# A minibinder for a helical surface of a restriction endonuclease

An arginine stands among the helices of this site, offering a partner both a long hydrocarbon stem to lean on and a positive tip to pair with. It belongs to the target, a restriction endonuclease from Bacillaceae, and the binder facing it is a helical protein of 77 residues. All structures here are computed, and every effect on binding is a prediction drawn from them rather than a measurement.

Target sequence: MTLPFDQLTWREFERLCFYYFEAKGQKPKETGEGADGGIDLIIWNKEDNGHEAVQIKKYTKQQVDVRIIRELNTAKKNHKCMLARLITTSDISLAAMREADDNRIATNDKTWVQNKLLTWRDQEAKRLKYIK

Starting binder sequence: GKLSEEEEEKIKEKLEKLLIEGVEELEKAKSAKELKKIYKKYKKKAKKEFGDKEERYFNRFNIIFLAAYELKLKEIQ

Co-folded model of the target and the binder:
Amino acid sequence: MTLPFDQLTWREFERLCFYYFEAKGQKPKETGEGADGGIDLIIWNKEDNGHEAVQIKKYTKQQVDVRIIRELNTAKKNHKCMLARLITTSDISLAAMREADDNRIATNDKTWVQNKLLTWRDQEAKRLKYIK
Amino acid sequence: GKLSEEEEEKIKEKLEKLLIEGVEELEKAKSAKELKKIYKKYKKKAKKEFGDKEERYFNRFNIIFLAAYELKLKEIQ
Repeated sequence: MTLPFDQLTWREFERLCFYYFEAKGQKPKETGEGADGGIDLIIWNKEDNGHEAVQIKKYTKQQVDVRIIRELNTAKKNHKCMLARLITTSDISLAAMREADDNRIATNDKTWVQNKLLTWRDQEAKRLKYIK
Repeated sequence: GKLSEEEEEKIKEKLEKLLIEGVEELEKAKSAKELKKIYKKYKKKAKKEFGDKEERYFNRFNIIFLAAYELKLKEIQ
């Protein structure tokens, strides 16, 4: 079964995340560090009143492991962000989830992508039917 | 950025207009083959309009129009 986000390039997926945060009023900014680098976006976290470093991992076969979380934690500090978030189209290993919890890194896995991100995108597309 | 707020707004208006036009054609399609033809047509138009200069708007078009295409395809199938 092919998931809708499998038809998006990494760049398009990053932009989808960007527009989602923009619509939520979180003022996303691109860092320009690229797909393999540290942080992809910086957003404003309203609940915790601080900047949040966002790393996006679009995978087809690979699970997010502990190494990815440790690298994100380091990149968060290098960007002087109080918070961090991992977004992925894949699963996150139990060890990686524990590591994220220990370092106060939020995680959004493929389930969140399907139920929140893509649902929001579909709602935006549906609105176009009714705009004059 | 390099673009003024006025220039950004004009580009967003062009993007939304092209999306609306494309969705209107998708809504009239009666087959999966016709939908695919319309999808390719508007992706090409968006590439021409935004792709070399305004990549972020081309990407925005692709993201939303792919969703519109997939939603209509589900209705037909």

The arginine is the target's Arg121. In the starting model, the binder's third helix passes over it with Ile63, Ala67 and Glu70, and also meets the target's Glu12, Arg15, Leu16 and Tyr19. The binder's first helix lies against Leu128, Lys129 and Ile131, near the end of the target chain. Each candidate is made from the running best, initially this starting design, and is compared with it.

## 1. Position 67

Changing binder Ala67 to Asp is expected to reduce affinity. Alanine rests against target Arg121. Aspartate adds a salt bridge to that arginine, touches Ala125 and hydrogen-bonds to the backbone of Asp122, but it also sits close to Asp122's negative charge. Meanwhile binder Glu70 loses its own bridge to Arg121, and Ile63 and Leu66 lose contact with target Tyr19 and Leu8, respectively. The new pairing seems to cost more than it supplies, and alanine stays.

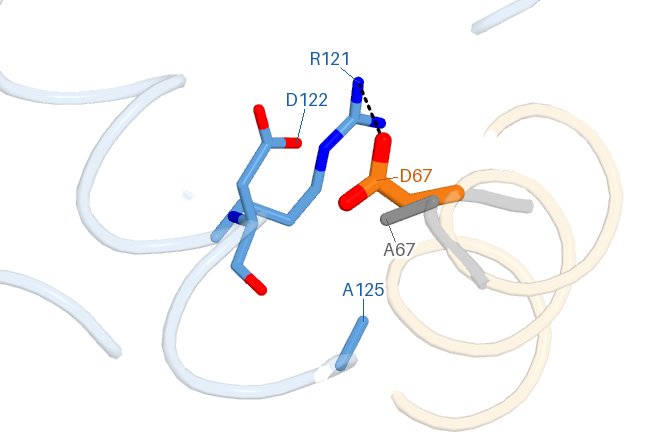
Binder Ala67 to Asp beside target Arg121, Asp122 and Ala125, with the old side chain gray, the new one orange and target residues blue. In every panel, a dashed line is a polar contact in that particular model; the description keeps to bonds found in a majority of the models.

## 2. Positions 19, 67 and 75

With Leu19 to Ala, Ala67 to Arg and Glu75 to Leu, the candidate is expected to be a much weaker binder. No reliable complex emerges, so only the old contacts offer clues. The substitutions shorten the side chain touching target Leu128, put a positive charge beside Arg121 and remove an acidic partner of Lys129. Any of these could be responsible.

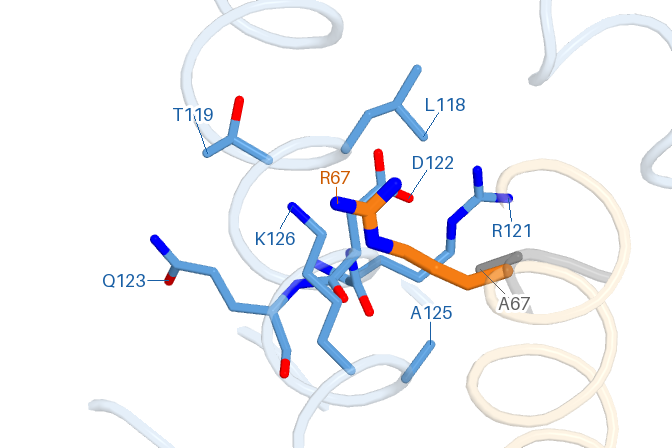
Binder Ala67 to Arg, with the variant laid onto the earlier design's pose, near target Arg121, Asp122 and Ala125.

## 3. Positions 19, 20 and 59

For Leu19 to Lys, Ile20 to Leu and Asn59 to Tyr, the predicted effect is negative. Lysine still touches target Leu128, and the new leucine reaches Leu128 as well as Ile131. Tyrosine keeps the contact with target Arg15 while trading Glu12 for Arg11, and binder Ile64 gains a contact with Glu124. Little is visibly lost, so the contacts do not explain the decline. The starting design remains the running best.

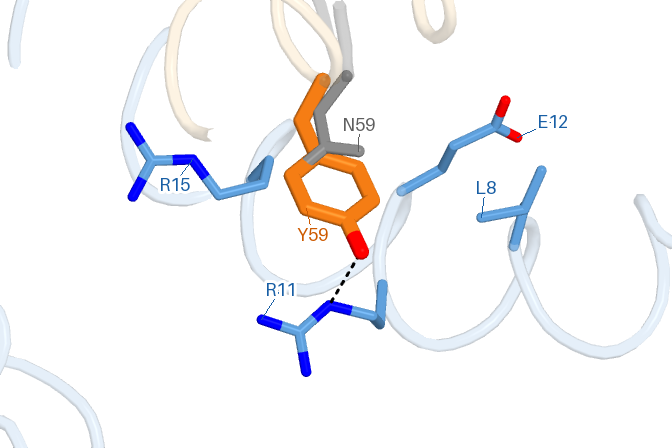
Binder Asn59 to Tyr among target Leu8, Arg11, Glu12 and Arg15.

## 4. Position 71

Leu71 to Ile is expected to leave affinity about the same. Both isomers lie against target Asp122 and Lys126, although binder Leu66 slips away from target Leu8 in the new model. The position appears to accept either shape of medium-sized hydrocarbon. With no clear gain, leucine is retained.

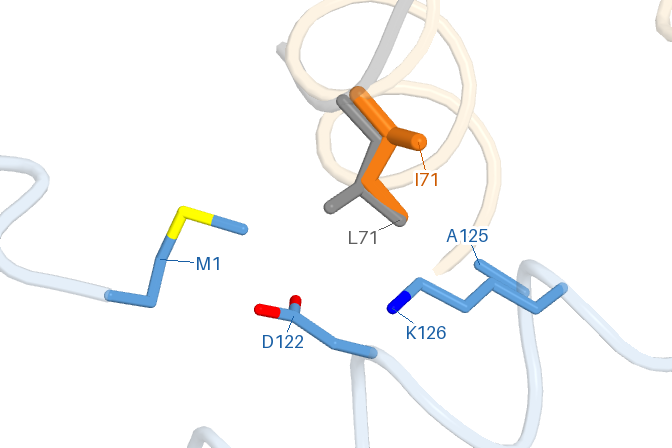
Binder Leu71 to Ile next to target Asp122, Ala125 and Lys126.

## 5. Position 71

Leu71 to Lys is predicted to diminish binding sharply, and the binder can no longer be placed with confidence. A lysine might in principle pair with target Asp122, but leucine's other neighbor is the positively charged Lys126. Since isoleucine is tolerated, a reasonable inference is that this spot prefers nonpolar bulk to a flexible, charged side chain.

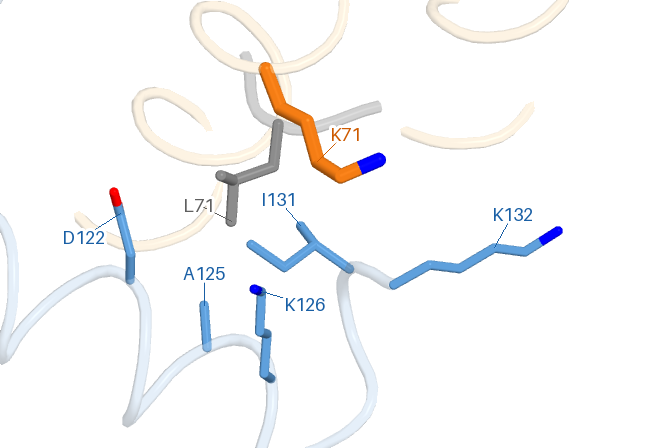
Binder Leu71 to Lys near target Asp122, Lys126 and Lys132.

## 6. Positions 27, 66 and 67

Together, Glu27 to Leu, Leu66 to Trp and Ala67 to Ser are expected to hurt badly. The model settles on no trustworthy arrangement. Leucine cannot reproduce the salt bridge to target Lys129, tryptophan needs more room beside Gln7 and Leu8, and serine brings a hydroxyl to the alanine's contact with Arg121. Their separate contributions are unknown.

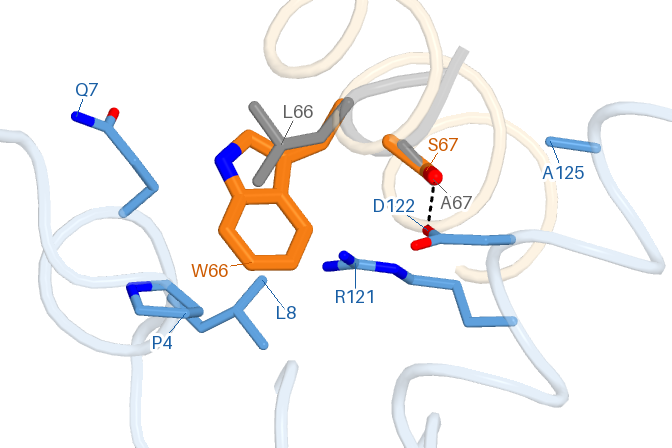
Binder Leu66 to Trp and Ala67 to Ser, with target Gln7, Leu8 and Arg121.

## 7. Positions 27, 60 and 64

The combination of Glu27 to Arg, Arg60 to Pro and Ile64 to Val is expected to reduce affinity greatly, leaving the docking uncertain. Position 27 now has the same charge as its former partner, target Lys129. Proline cannot replace the salt bridge to target Glu22 and may distort the third helix, while valine offers less surface to Ala125. All are plausible liabilities, and none is isolated.

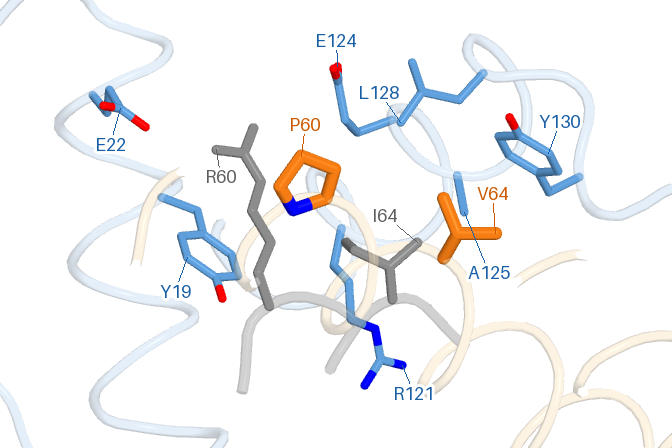
Binder Ile64 to Val and Arg60 to Pro, facing target Tyr19, Glu22 and Ala125.

## 8. Position 19

Changing only Leu19 to Phe gives what is expected to be a far weaker binder. The original leucine meets target Leu128 in a simple hydrophobic contact, whereas phenylalanine yields no dependable complex. Hydrophobicity alone is evidently insufficient. The broad, rigid ring may fit poorly, either against the target or among the binder's own helices.

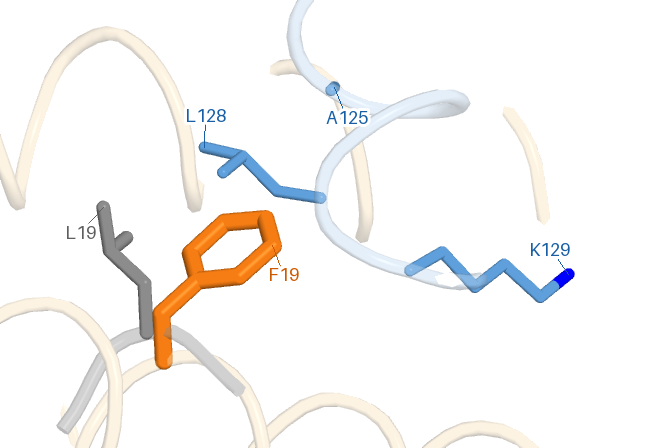
Binder Leu19 to Phe alongside target Ala125, Leu128 and Lys129.

## 9. Position 62

The predicted effect of Asn62 to Trp is strongly negative. Asparagine donates a hydrogen bond to target Glu12, and with tryptophan the binding geometry is unresolved. An indole can donate a hydrogen bond too, but from a much larger frame, so the compact amide probably suits this carboxylate better.

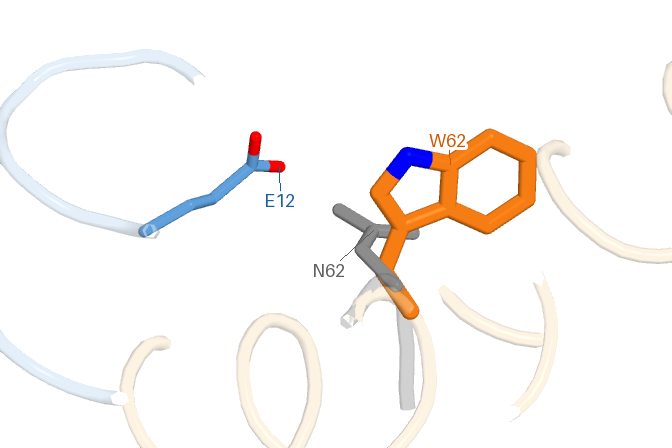
Binder Asn62 to Trp near target Glu12, with the variant laid onto the earlier design's pose.

## 10. Positions 27, 66 and 67

Glu27 to Met, Leu66 to Phe and Ala67 to Phe are predicted to diminish binding severely. No convincing complex is found. Methionine gives up the charge that pairs with target Lys129, and adjacent aromatic rings must find space where leucine and alanine met Gln7, Leu8 and Arg121. Crowding, the lost salt bridge or both could account for the result.

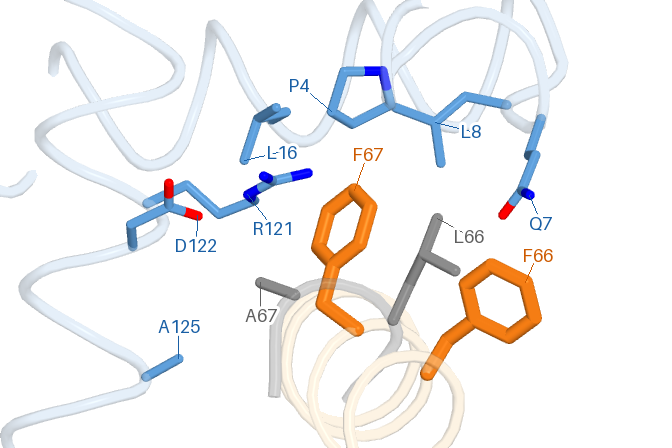
Binder Ala67 to Phe and Leu66 to Phe, near target Gln7, Leu8 and Arg121.

## 11. Position 27

Glu27 to Asp is expected to hurt considerably. Glutamate lies along target Lys129 and forms a salt bridge with it, while aspartate, one methylene shorter, only grazes the lysine. A new bridge between binder Glu55 and target Arg11 does not compensate. Because the charge is unchanged, reach is the likely issue, although aspartate is also less comfortable in a helix. Glutamate stays.

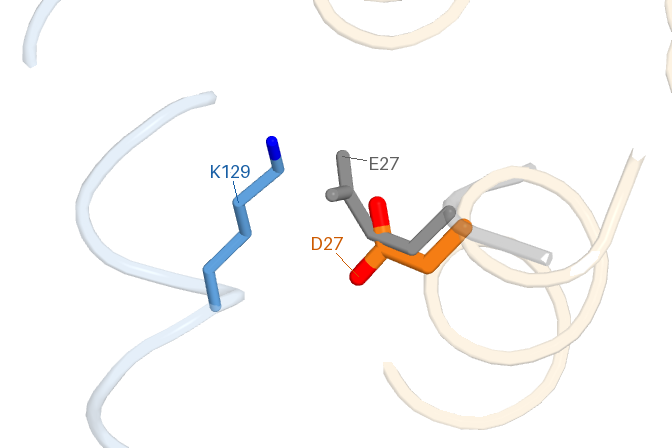
Binder Glu27 to Asp opposite target Lys129.

## 12. Position 68

Ala68 to Trp is expected to reduce affinity steeply. The alanine only brushes target Ala125, and the tryptophan candidate has no well-defined placement. A faint contact need not mean there is a cavity to fill: the helices may pass too close here to admit a large ring.

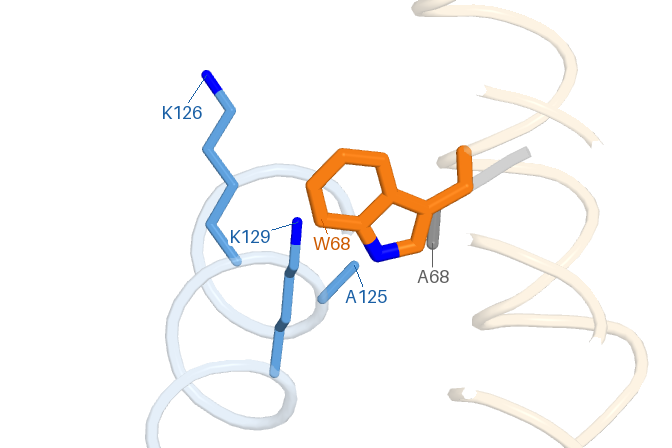
Binder Ala68 to Trp beside target Ala125, Lys126 and Lys129.

## 13. Positions 27, 63 and 67

A candidate carrying Glu27 to Asp, Ile63 to Leu and Ala67 to Glu is expected to be a much weaker binder, and its position on the target is unclear. Ile63 normally nestles among target Glu12, Arg15, Leu16, Tyr19 and Arg121, where altered branching could matter. Glutamate at 67 may repel target Asp122. However, Asp27 is already very costly alone, so the other substitutions cannot be judged from this result.

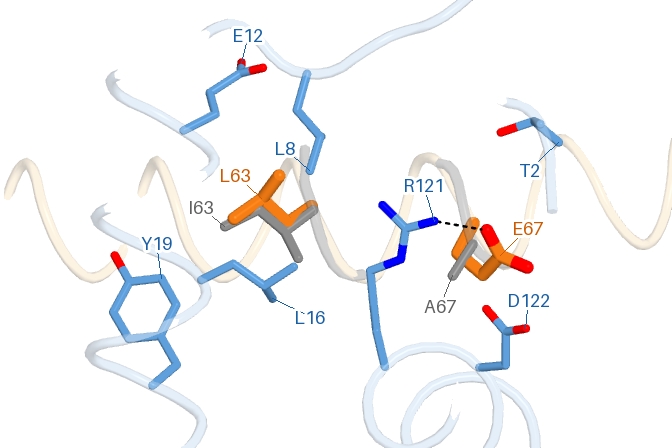
Binder Ile63 to Leu and Ala67 to Glu, with target Leu16, Tyr19, Arg121 and Asp122.

## 14. Positions 56, 63 and 67

For Arg56 to Gln, Ile63 to Tyr and Ala67 to Tyr, the predicted effect is heavily negative. The calculation gives no credible bound arrangement. Position 56 bonds to target Tyr19 through its backbone, which glutamine could in principle still do. The tyrosines, one helical turn apart, may overfill the surface around target Leu16 and Arg121, though this remains an inference. The starting design is still the running best.

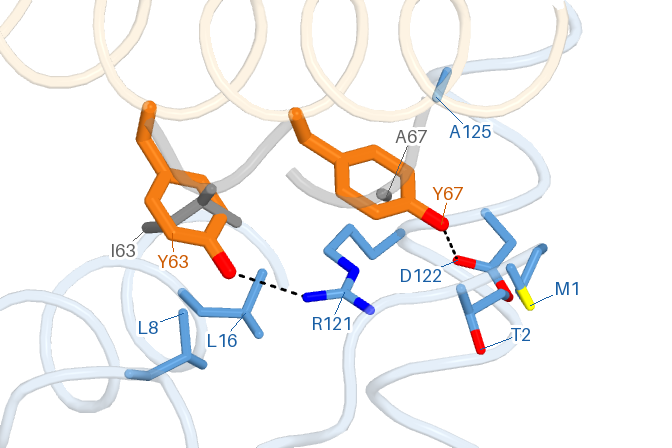
Binder Ile63 to Tyr and Ala67 to Tyr, near target Leu8, Leu16 and Arg121.

## 15. Position 56

Arg56 to Pro is expected to enhance affinity. The backbone hydrogen bond to target Tyr19 survives, the proline ring rests against Arg15, and binder Glu55 forms a salt bridge with Arg11. Position 56 lies at the start of the third helix, where proline is often well accommodated and can steady the backbone. Removing a positive charge near the target's arginines may also contribute. This candidate becomes the running best.

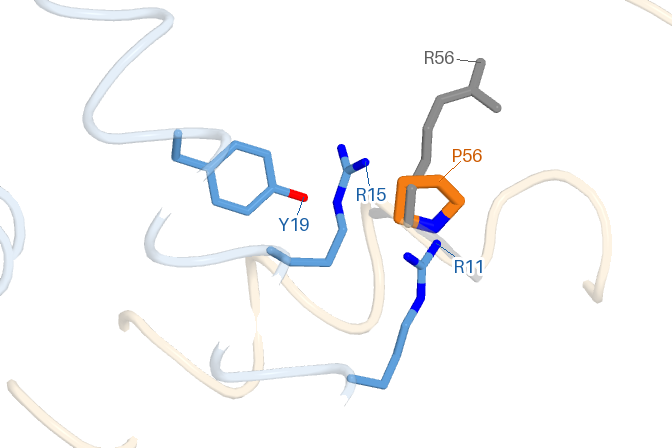
Binder Arg56 to Pro with target Arg11, Arg15 and Tyr19.

## 16. Positions 50, 59 and 60

Adding Phe50 to Leu, Asn59 to Leu and Arg60 to Lys is predicted to boost binding. Position 50, in the second helix, makes no persistent target contact before or after. Asn59 touches only target Arg15 in the running best, whereas leucine also reaches Arg11, plausibly lying along the arginines' hydrocarbon stems. Lys60 keeps the contact with target Tyr19 but loses the salt bridge to Glu22.

The credit cannot be divided, and tyrosine at 59 reached the same arginines in a candidate predicted to be weaker. All three substitutions join Pro56 in the new running best.

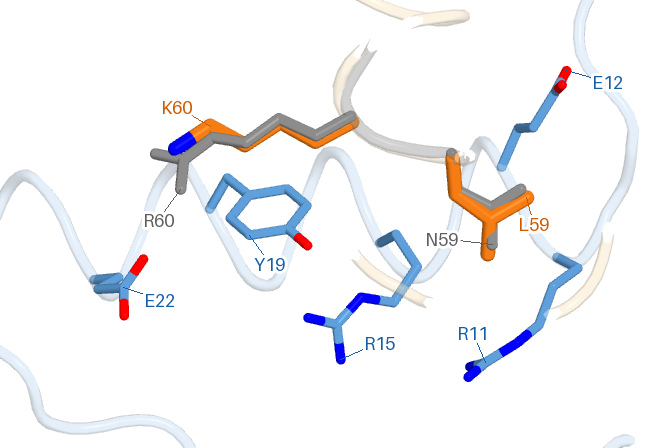
Binder Asn59 to Leu and Arg60 to Lys, facing target Arg11, Arg15, Tyr19 and Glu22.

## 17. Positions 54, 68 and 70

Glu54 to Tyr, Ala68 to Asn and Glu70 to Pro are expected to hurt greatly. Loop position 54 loses its faint touch on target Arg11, position 68 skims Lys129 instead of Ala125, and the salt bridge from position 70 to Arg121 disappears. Binder Val23 also leaves target Leu128, and Leu71 leaves Asp122 and Lys126. A proline this far into the helix could cause such widespread disruption, but it is not tested alone. The set is discarded.

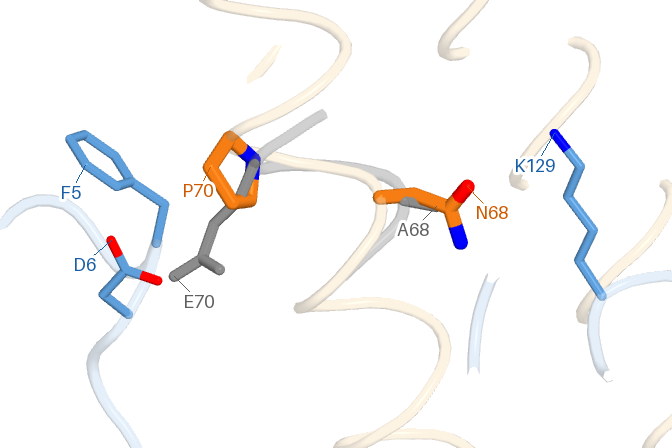
Binder Glu70 to Pro and Ala68 to Asn, with the old binder laid onto the new pose, near target Phe5, Asp6 and Lys129.

## 18. Position 70

For Glu70 to Asn, the predicted effect is essentially neutral. The salt bridge to target Arg121 gives way to a hydrogen bond with Gln7, and binder Leu66 regains contact with that glutamine. One polar interaction apparently substitutes for another, which suggests that the lost bridge alone does not explain the preceding result. The running best keeps glutamate.

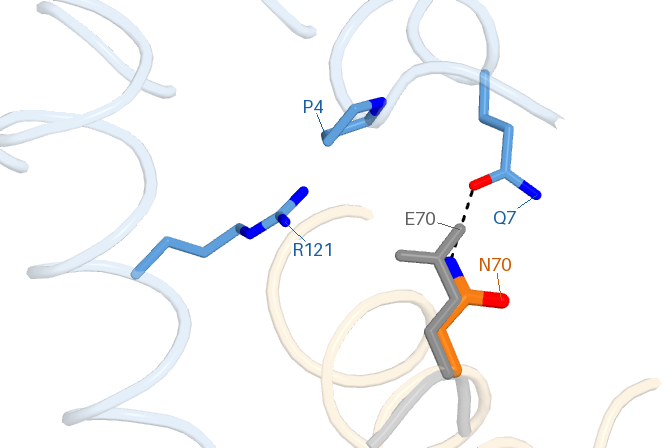
Binder Glu70 to Asn among target Pro4, Gln7 and Arg121.

## 19. Position 19

Leu19 to Asn is predicted to diminish binding substantially. Leucine lies against target Leu128, but asparagine holds no lasting contact with the target. A short, polar amide is probably a poor partner for this hydrophobic spot, so leucine is kept.

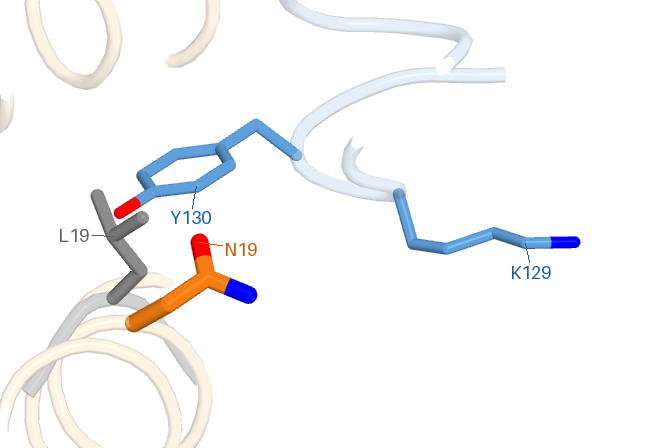
Binder Leu19 to Asn, with the old binder laid onto the new pose, near target Lys129 and Tyr130.

## What the predictions favor

The best design overall is candidate 16, which carries Phe50 to Leu, Arg56 to Pro, Asn59 to Leu and Arg60 to Lys. Its interface is modeled with confidence, and it is expected to be a far stronger binder than the starting design.

Final binder sequence: GKLSEEEEEKIKEKLEKLLIEGVEELEKAKSAKELKKIYKKYKKKAKKELGDKEEPYFLKFNIIFLAAYELKLKEIQ

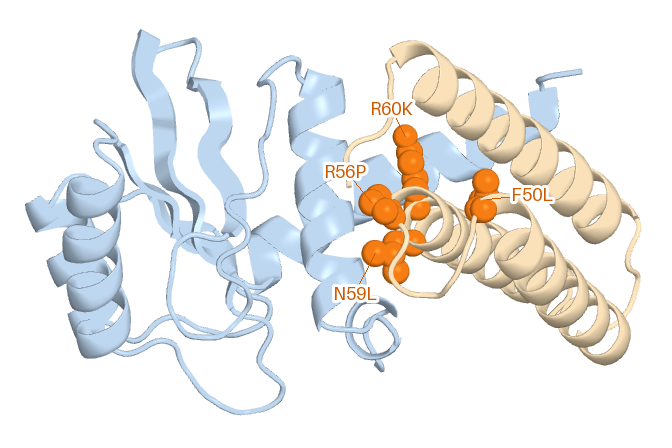
The whole final complex, with the target pale blue, the binder pale orange and the side chains that differ from the start as orange spheres.

On the first helix, the predictions favor leucine at 19 against target Leu128 and a full-length glutamate at 27 for Lys129. Binder Ile20 and Val23 add nonpolar contact with this end of the target, and Glu75 also pairs with Lys129.

On the third helix, they favor proline at 56, with Leu59 and Lys60 (adopted together with Leu50) facing target Arg11, Arg15 and Tyr19. The compact Asn62 suits target Glu12. Binder Ile63, Ile64 and Leu66 supply aliphatic contact with target Leu16, Ala125 and Leu8, respectively, though none is varied alone. Small alanines are preferred at 67 and 68, and leucine or isoleucine at 71. Position 70 accepts either glutamate for target Arg121 or asparagine for Gln7.

The changes to avoid are phenylalanine or asparagine at 19, a shortened acid at 27, tryptophan at 62 or 68, aspartate at 67 and lysine at 71. Aromatic rings at 63, 66 and 67 and mid-helix prolines are also suspect, on evidence from combined substitutions only. Although this surface is rich in charge, the models mostly favor modest side chains that fit it closely, with charged groups placed where they can reach a partner without approaching a like charge.